The starting design is a nanobody modelled against a bacterial DUF2384 domain-containing protein. Its CDR3 lies along the target's helices and an adjoining loop, CDR1 rests on a helix, and CDR2 and the framework meet the target's C-terminal end. All structures and binding effects here are computed, not measured.

Target: MAMRVQTKPQPRPAAVLGKALIRAAGSLGLTQAEVAAVVGSSAASVSRTFAGGRGVDPDSAEGRLALLFVRVFRSLDALVGGDGAKARLWLDADNRHLGGNPRRLLGTAQGLVHVAEYLDAMRGTL

Starting nanobody: QVQLQESGGGLVQAGGSLRLSCAASGNIELLIIMGWYRQAPGKEREFVAAIKGERITKYADSVKGRFTISRDNAKNTVYLQMNSLKPEDTAVYYCASTLSGYWGQGTQVTVSS

Here is the predicted structure of the unmutated complex.
Amino acid sequence: MAMRVQTKPQPRPAAVLGKALIRAAGSLGLTQAEVAAVVGSSAASVSRTFAGGRGVDPDSAEGRLALLFVRVFRSLDALVGGDGAKARLWLDADNRHLGGNPRRLLGTAQGLVHVAEYLDAMRGTL
Amino acid sequence: QVQLQESGGGLVQAGGSLRLSCAASGNIELLIIMGWYRQAPGKEREFVAAIKGERITKYADSVKGRFTISRDNAKNTVYLQMNSLKPEDTAVYYCASTLSGYWGQGTQVTVSS
Repeated sequence: MAMRVQTKPQPRPAAVLGKALIRAAGSLGLTQAEVAAVVGSSAASVSRTFAGGRGVDPDSAEGRLALLFVRVFRSLDALVGGDGAKARLWLDADNRHLGGNPRRLLGTAQGLVHVAEYLDAMRGTL
Repeated sequence: QVQLQESGGGLVQAGGSLRLSCAASGNIELLIIMGWYRQAPGKEREFVAAIKGERITKYADSVKGRFTISRDNAKNTVYLQMNSLKPEDTAVYYCASTLSGYWGQGTQVTVSS
């Protein structure tokens, strides 16, 4: 058992982000291949993160994209009132404002930013 | 994927009332947040009201207390009840699926003095 501070351990930032990425991807129904495209990592690296063998460093390029993807999930989840099925339907449907399928847009850095900004704007309206 | 059709527009005297309807068809599961927007001649399209689910609503300040958005999910229809109408409410009114960017073709509302 690892030696602990008297109250409770502080989670490592990379482990926290790795867990957030897994949760967001699972909630939105992304495959590991799709996650790899979103965060700009290899399929092998993503597989290790999902298996619990690797965190995601928030200060890395991968980590910055992962943080943005987690923000997409949080914004969409808030807009749909926690209804994961509705979130997945939105992600898979043609979106005439975004000019395409949001799930496909997540796979490029430009598309990911566009989706995140769009959802943040929509949260502000409601 | 989603088709939206507005109805219920027309000519009404100031102080009068009108009820707009927006019938939805297609992939109606995408209709998470529905809204009404309007565009007067020479102006940009502006937000009027939105509804999430059947009860969570938001209104533009210019219509609060006069307009009511409601939704009948069994009929896949969204309504805008417009009371105490003013000439400045004159516009084409559009129904929209706010998150997905689907729009109806619009219905004209004209409020005469």

Numbering runs sequentially along each chain rather than following an antibody scheme. Target residues are labelled as such; all others are the nanobody's. Each mutant is compared with the parent, the best design so far.

## Mutant 1

Problem: L30 in CDR1 rests against target L89 and A93, and S100 in CDR3 forms a backbone hydrogen bond with target R96. What does L30V+S100R do?

Solution: It is predicted to destabilize the complex, and no reliable pose emerges. Valine may reach too little of the nonpolar surface, or arginine may place its charge poorly.

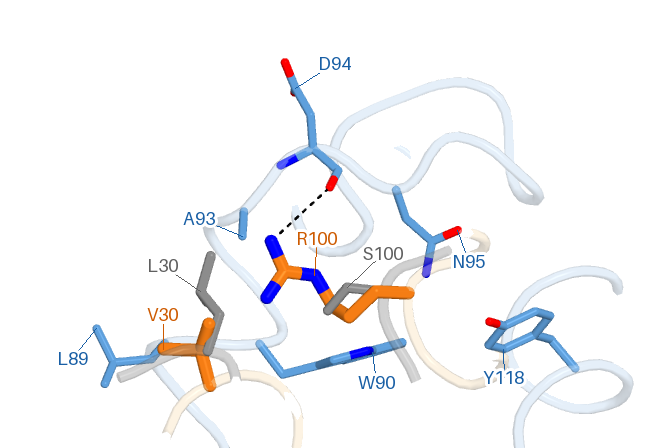
L30V+S100R near target L89, W90 and A93, with old side chains gray, new ones orange and target residues blue. Only one of the repeated predictions is pictured each time, with dashes for its possible hydrogen bonds; the description keeps to bonds found in a majority of the models.

## Mutant 2

Problem: K58 in CDR2 hydrogen-bonds to the backbone of target G124 and T125 and lies against target L126. G101 in CDR3 grazes target N95, R96, H97 and Y118. How does K58R+G101S compare?

Solution: The mutant is about as likely to bind, by the model, and the parent stays. Its pose is uncertain, but keeping the charge at 58 and a small residue at 101 plausibly changes little.

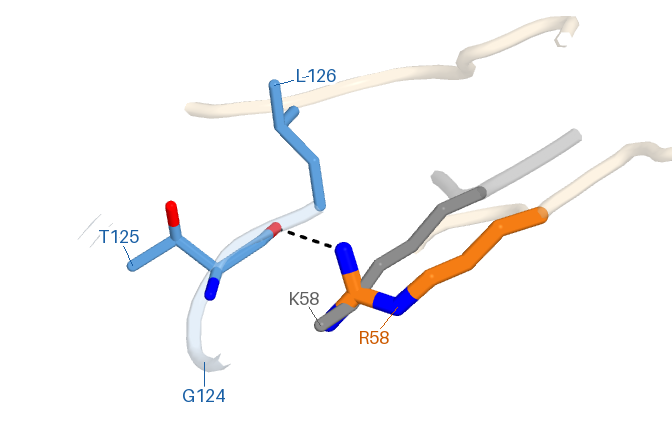
K58R beside target G124, T125 and L126.

## Mutant 3

Problem: Next to G101, Y102 leans on target R96 and hydrogen-bonds to the backbone of target D94. What follows from G101D+Y102D?

Solution: Binding becomes less likely, by the model, with no dependable pose. Aspartate might seem suited to target R96, but losing the ring and adding negative charge near target D94 may cost more.

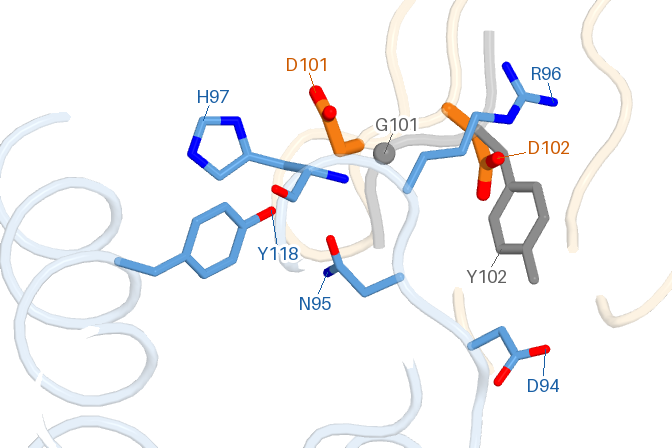
G101D+Y102D near target D94, R96 and H97.

## Mutant 4

Problem: K52 in CDR2 hydrogen-bonds to the backbone of target A78, while Y102 meets target D94 and R96. What is the effect of K52V+Y102P?

Solution: The pair is predicted to destabilize the complex. The pose is unresolved, but neither new side chain can donate a hydrogen bond, which may explain the loss.

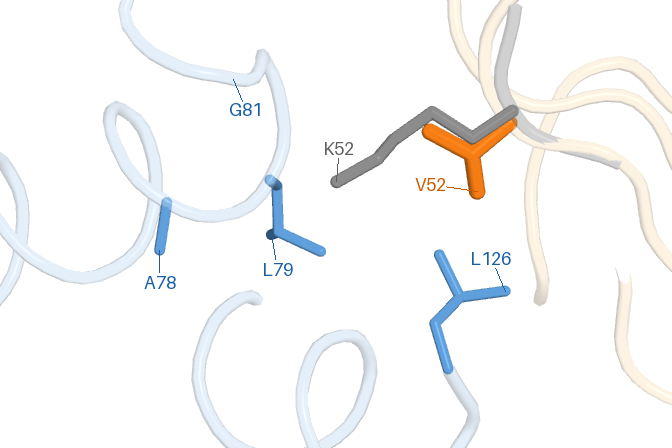
K52V near target A78 and L79, laid onto the parent's pose.

## Mutant 5

Problem: In CDR3, T98 and S100 use their backbones to hydrogen-bond with target Y118 and R96, respectively. How does T98K+S100F fare?

Solution: It is predicted to stabilize the complex and becomes the parent. Both backbone bonds survive. K98 also lies against target M122 and hydrogen-bonds to target T125, while F100 covers target W90 and A93. Elsewhere, K52 gains contact with target L126, but E29 leaves target L89, L30 leaves target A93, and K58 loses its bond to target T125. The larger side chains probably bury more surface, though their shares cannot be separated.

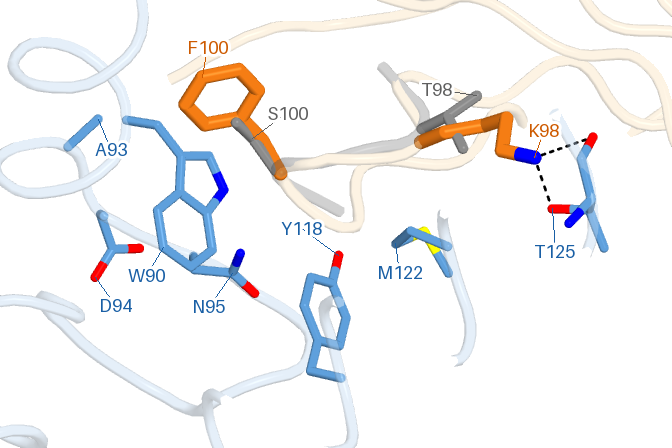
T98K+S100F among target W90, A93, M122 and T125.

## Mutant 6

Problem: L99 in CDR3 nestles among target L79, W90 and M122, its backbone bonded to target W90, N95 and Y118. G101 skims target R96, H97 and Y118. What happens with L99F+G101F?

Solution: This mutant is far less likely to bind, by the model, and cannot be placed reliably. Either ring could crowd the loop and disturb its backbone bonds.

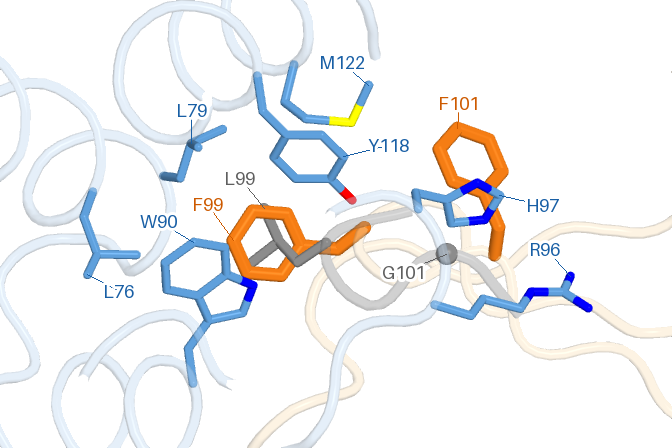
L99F+G101F near target L79, W90, H97 and Y118.

## Mutant 7

Problem: G101 still brushes target H97 and its neighbors, and Y102 meets target D94 and R96. What does G101V+Y102M do?

Solution: It is predicted to destabilize the complex greatly, leaving the pose unsettled. Branched valine may fit poorly at 101, and methionine lacks tyrosine's flat ring and hydroxyl.

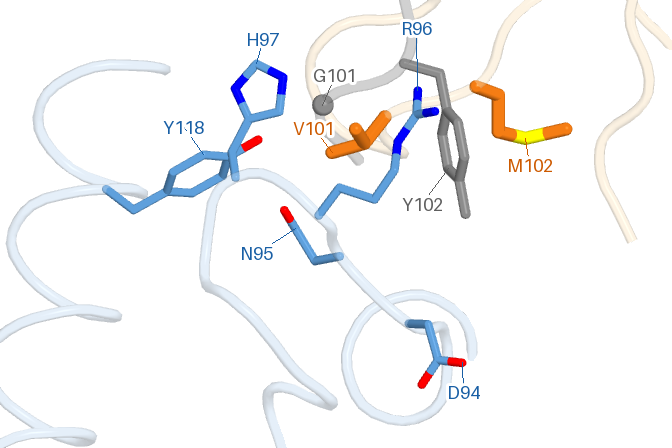
G101V+Y102M beside target D94, R96, H97 and Y118.

## Mutant 8

Problem: K58 bonds to the backbone of target G124 and touches target T125 and L126. L99 sits among target L79, W90 and M122. How does K58L+L99Q compare?

Solution: By the model, binding is much less likely, and no trustworthy pose results. Leucine gives up a hydrogen-bond donor, while glutamine brings a polar amide to an oily site; either could be costly.

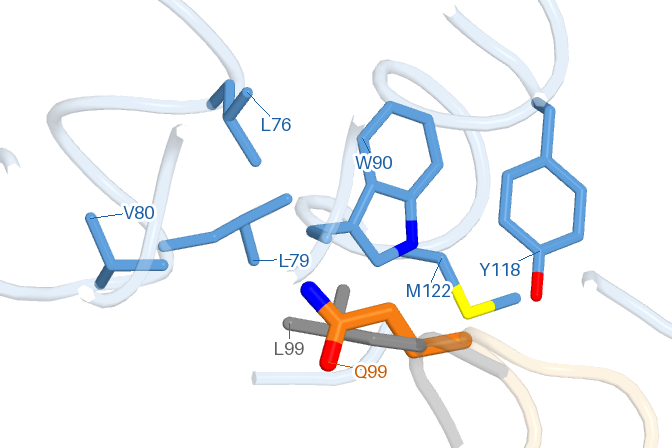
L99Q near target L79, W90 and M122, laid onto the parent's pose.

## Mutant 9

Problem: L30 touches target L89, and G101 has only glancing contact with target R96, H97 and Y118. What comes of L30F+G101S?

Solution: The mutant is far more likely to bind, by the model, and becomes the parent. F30 spans target L89 and A93, and F100 now reaches target L89 too, while S101 makes only light contact. L99 loses contact with target L79 and M122, and F100 loses its backbone bond to target R96. The two rings may cover the nonpolar patch better together, though serine could also contribute.

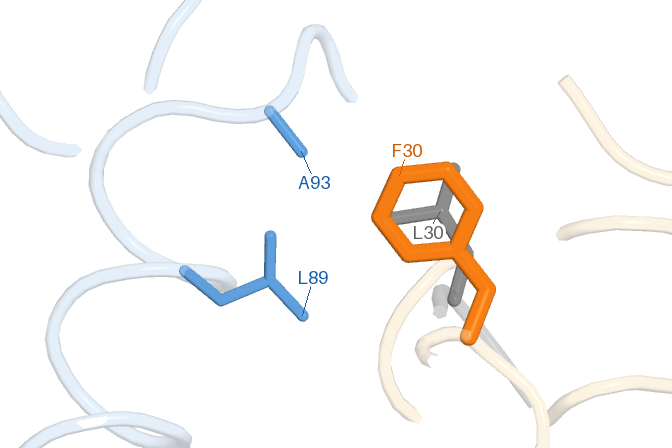
L30F against target L89 and A93.

## Mutant 10

Problem: F100 covers target L89, W90 and A93, and S101 grazes target N95, H97 and Y118. What is the effect of F100L+S101T?

Solution: These modest substitutions are predicted to destabilize the complex sharply, with no clear pose. Leucine may cover less than the ring, and threonine branches as valine does.

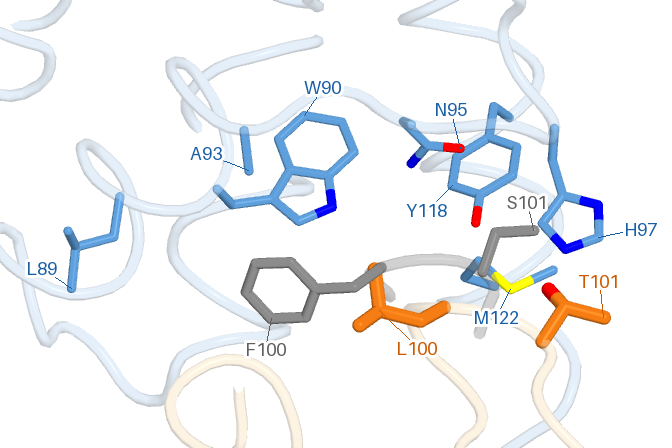
F100L+S101T near target L89, W90, A93 and H97.

## Mutant 11

Problem: With F100 on target L89, W90 and A93 and S101 near target H97, how does F100P+S101G fare?

Solution: It is much less likely to bind, by the model, and its placement is uncertain. Earlier parents carried G101, so suspicion falls mainly on proline, which removes the ring and constrains the backbone.

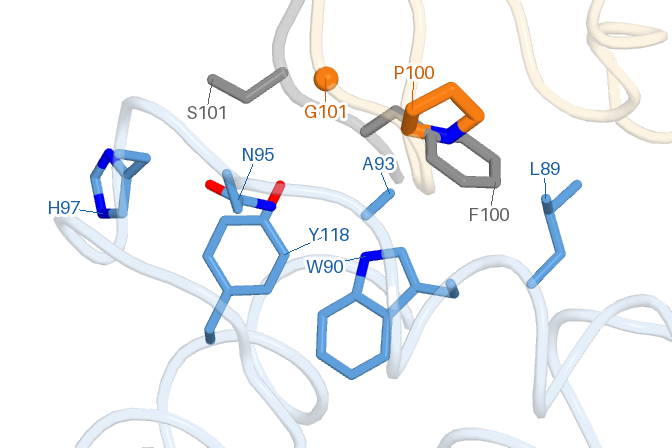
F100P+S101G near target L89, W90 and H97, laid onto the parent's pose.

## Mutant 12

Problem: I32 in CDR1 rests on target K86. L99 touches target W90 and keeps its backbone bonds to target W90, N95 and Y118. What does I32H+L99F do?

Solution: A large destabilization of the complex is predicted, without a reliable pose. L99F again appears in a weaker prediction, suggesting limited room there, although histidine may share the blame.

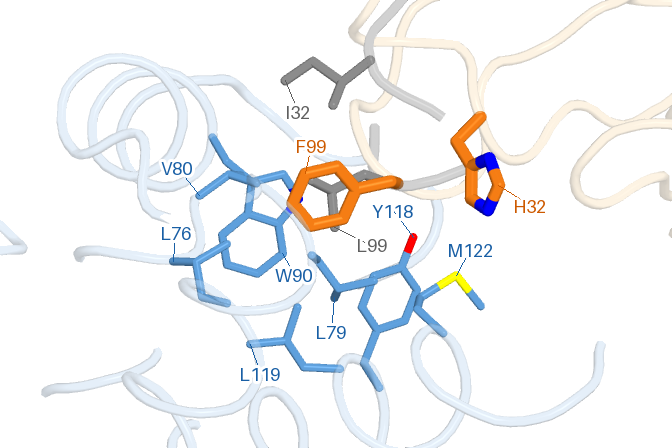
I32H+L99F, with target L79, W90, Y118 and M122.

## Mutant 13

Problem: I32 meets target K86, I56 in CDR2 just reaches target L126, and F100 covers target L89, W90 and A93. What follows from I32F+I56E+F100R?

Solution: Binding is far less likely, by the model, and the pose is undetermined. Both new charges face nonpolar partners, a plausible penalty; the effect of F32 is unknown.

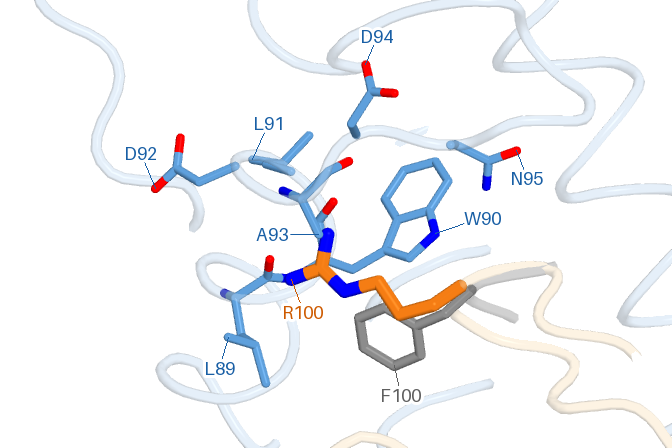
F100R near target L89, W90 and A93, laid onto the parent's pose.

## Mutant 14

Problem: I28 in CDR1 has no consistent target contact. K52 bonds to the backbone of target A78 and touches target L126, which I56 only brushes. How does I28L+K52R+I56L compare?

Solution: It is predicted to stabilize the complex and becomes the parent. R52 bonds to the backbone of both target A78 and L79, and L56 settles against target L126. L28 still lacks a steady contact, and K58 loses its bond to target G124. Arginine's broad donor group and leucine's shape may both help.

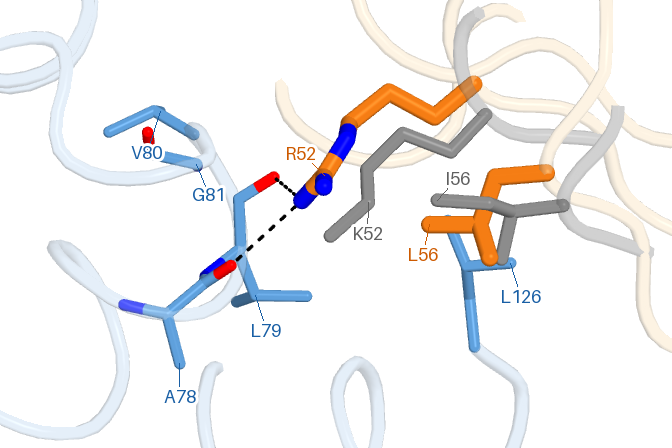
K52R+I56L beside target A78, L79 and L126.

## Mutant 15

Problem: A50 in CDR2 skims target T125 and L126, R52 bonds to the backbone of target A78 and L79, and S101 grazes target H97 and its neighbors. What happens with A50L+R52Y+S101T?

Solution: The complex is predicted to be strongly destabilized, and no firm pose emerges. Tyrosine probably cannot reproduce arginine's bonds, and the added bulk at 50 or 101 may not fit.

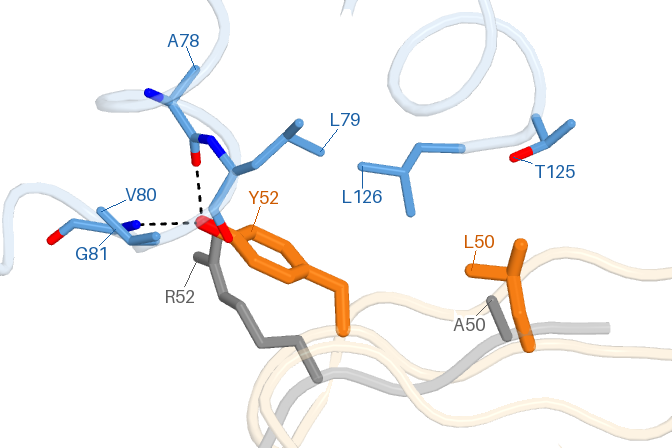
A50L+R52Y near target A78, L79, T125 and L126.

## Mutant 16

Problem: L56 lies against target L126, and F100 against target L89, W90 and A93. What does L56Y+F100Y do?

Solution: The mutant is far less likely to bind, by the model. Y56 only grazes target L126, and Y100 keeps target W90 and A93 but loses target L89. New hydrogen bonds, from K58 to target G124 and from S101 to target Y118, apparently fail to offset the poorer nonpolar fit.

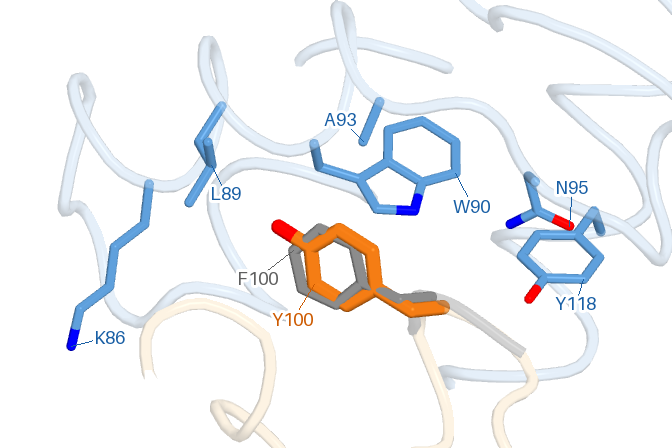
F100Y near target L89, W90 and A93.

## Mutant 17

Problem: R52 bonds to the backbone of target A78 and L79. K98 touches target M122 and bonds to target Y118 and T125, while S101 brushes target H97 and its neighbors. How does R52K+K98I+S101G fare?

Solution: It is predicted to destabilize the complex greatly. K52 bonds only to target A78, I98 keeps only the contact with target M122, and G101 stays in light contact. K58 regains its bond to target G124, but the bonds lost at 52 and 98 probably matter more.

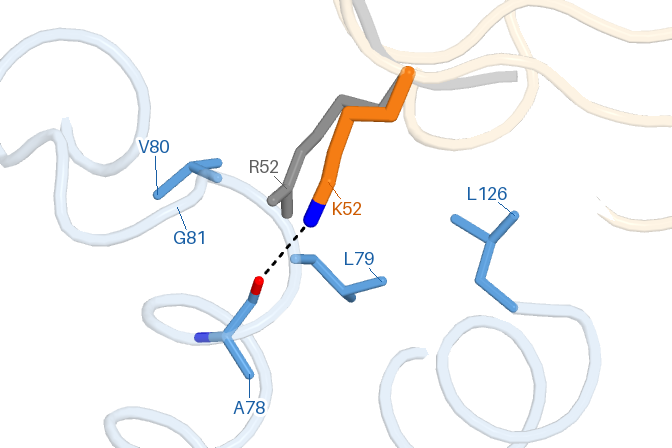
R52K beside target A78 and L79.

## What the target wants

The best design is mutant 14, which carries I28L+L30F+K52R+I56L+T98K+S100F+G101S. By the model, it is far more likely to bind than the start, and its interface is predicted with confidence.

Final nanobody: QVQLQESGGGLVQAGGSLRLSCAASGNLEFLIIMGWYRQAPGKEREFVAAIRGERLTKYADSVKGRFTISRDNAKNTVYLQMNSLKPEDTAVYYCASKLFSYWGQGTQVTVSS

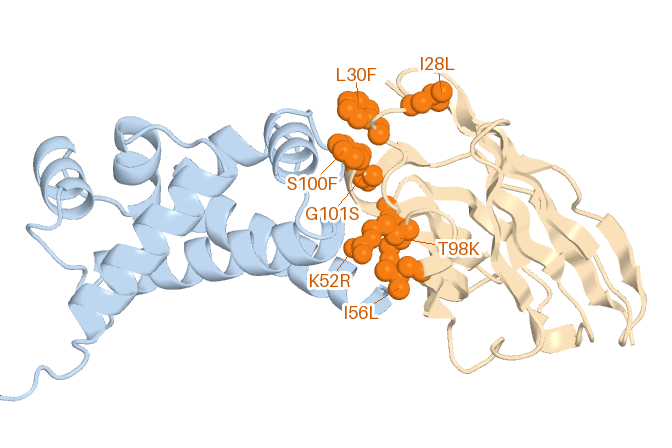
The final complex, with the target pale blue, the nanobody pale orange and side chains that differ from the start as orange spheres.

The predictions favor a hydrophobic center: L99 against target L79 and W90, with its backbone bonded to target W90, N95 and Y118, and phenylalanines at 30 and 100 over the patch formed by target L89, W90 and A93. Around it, they favor long hydrogen-bond donors, with R52 reaching the backbone of target A78 and L79 and K98 reaching target T125. L56, I33, F47 and K58 enclose target T125 and L126.

They also favor a small residue, serine or glycine, at 101 and keeping Y102. Choices to avoid include replacing L99, putting charge, proline, leucine or tyrosine at 100, adding branching or bulk at 101, and placing nonpolar residues at 52, 58 or 98. Because every mutant combines substitutions, each single-position preference remains an inference.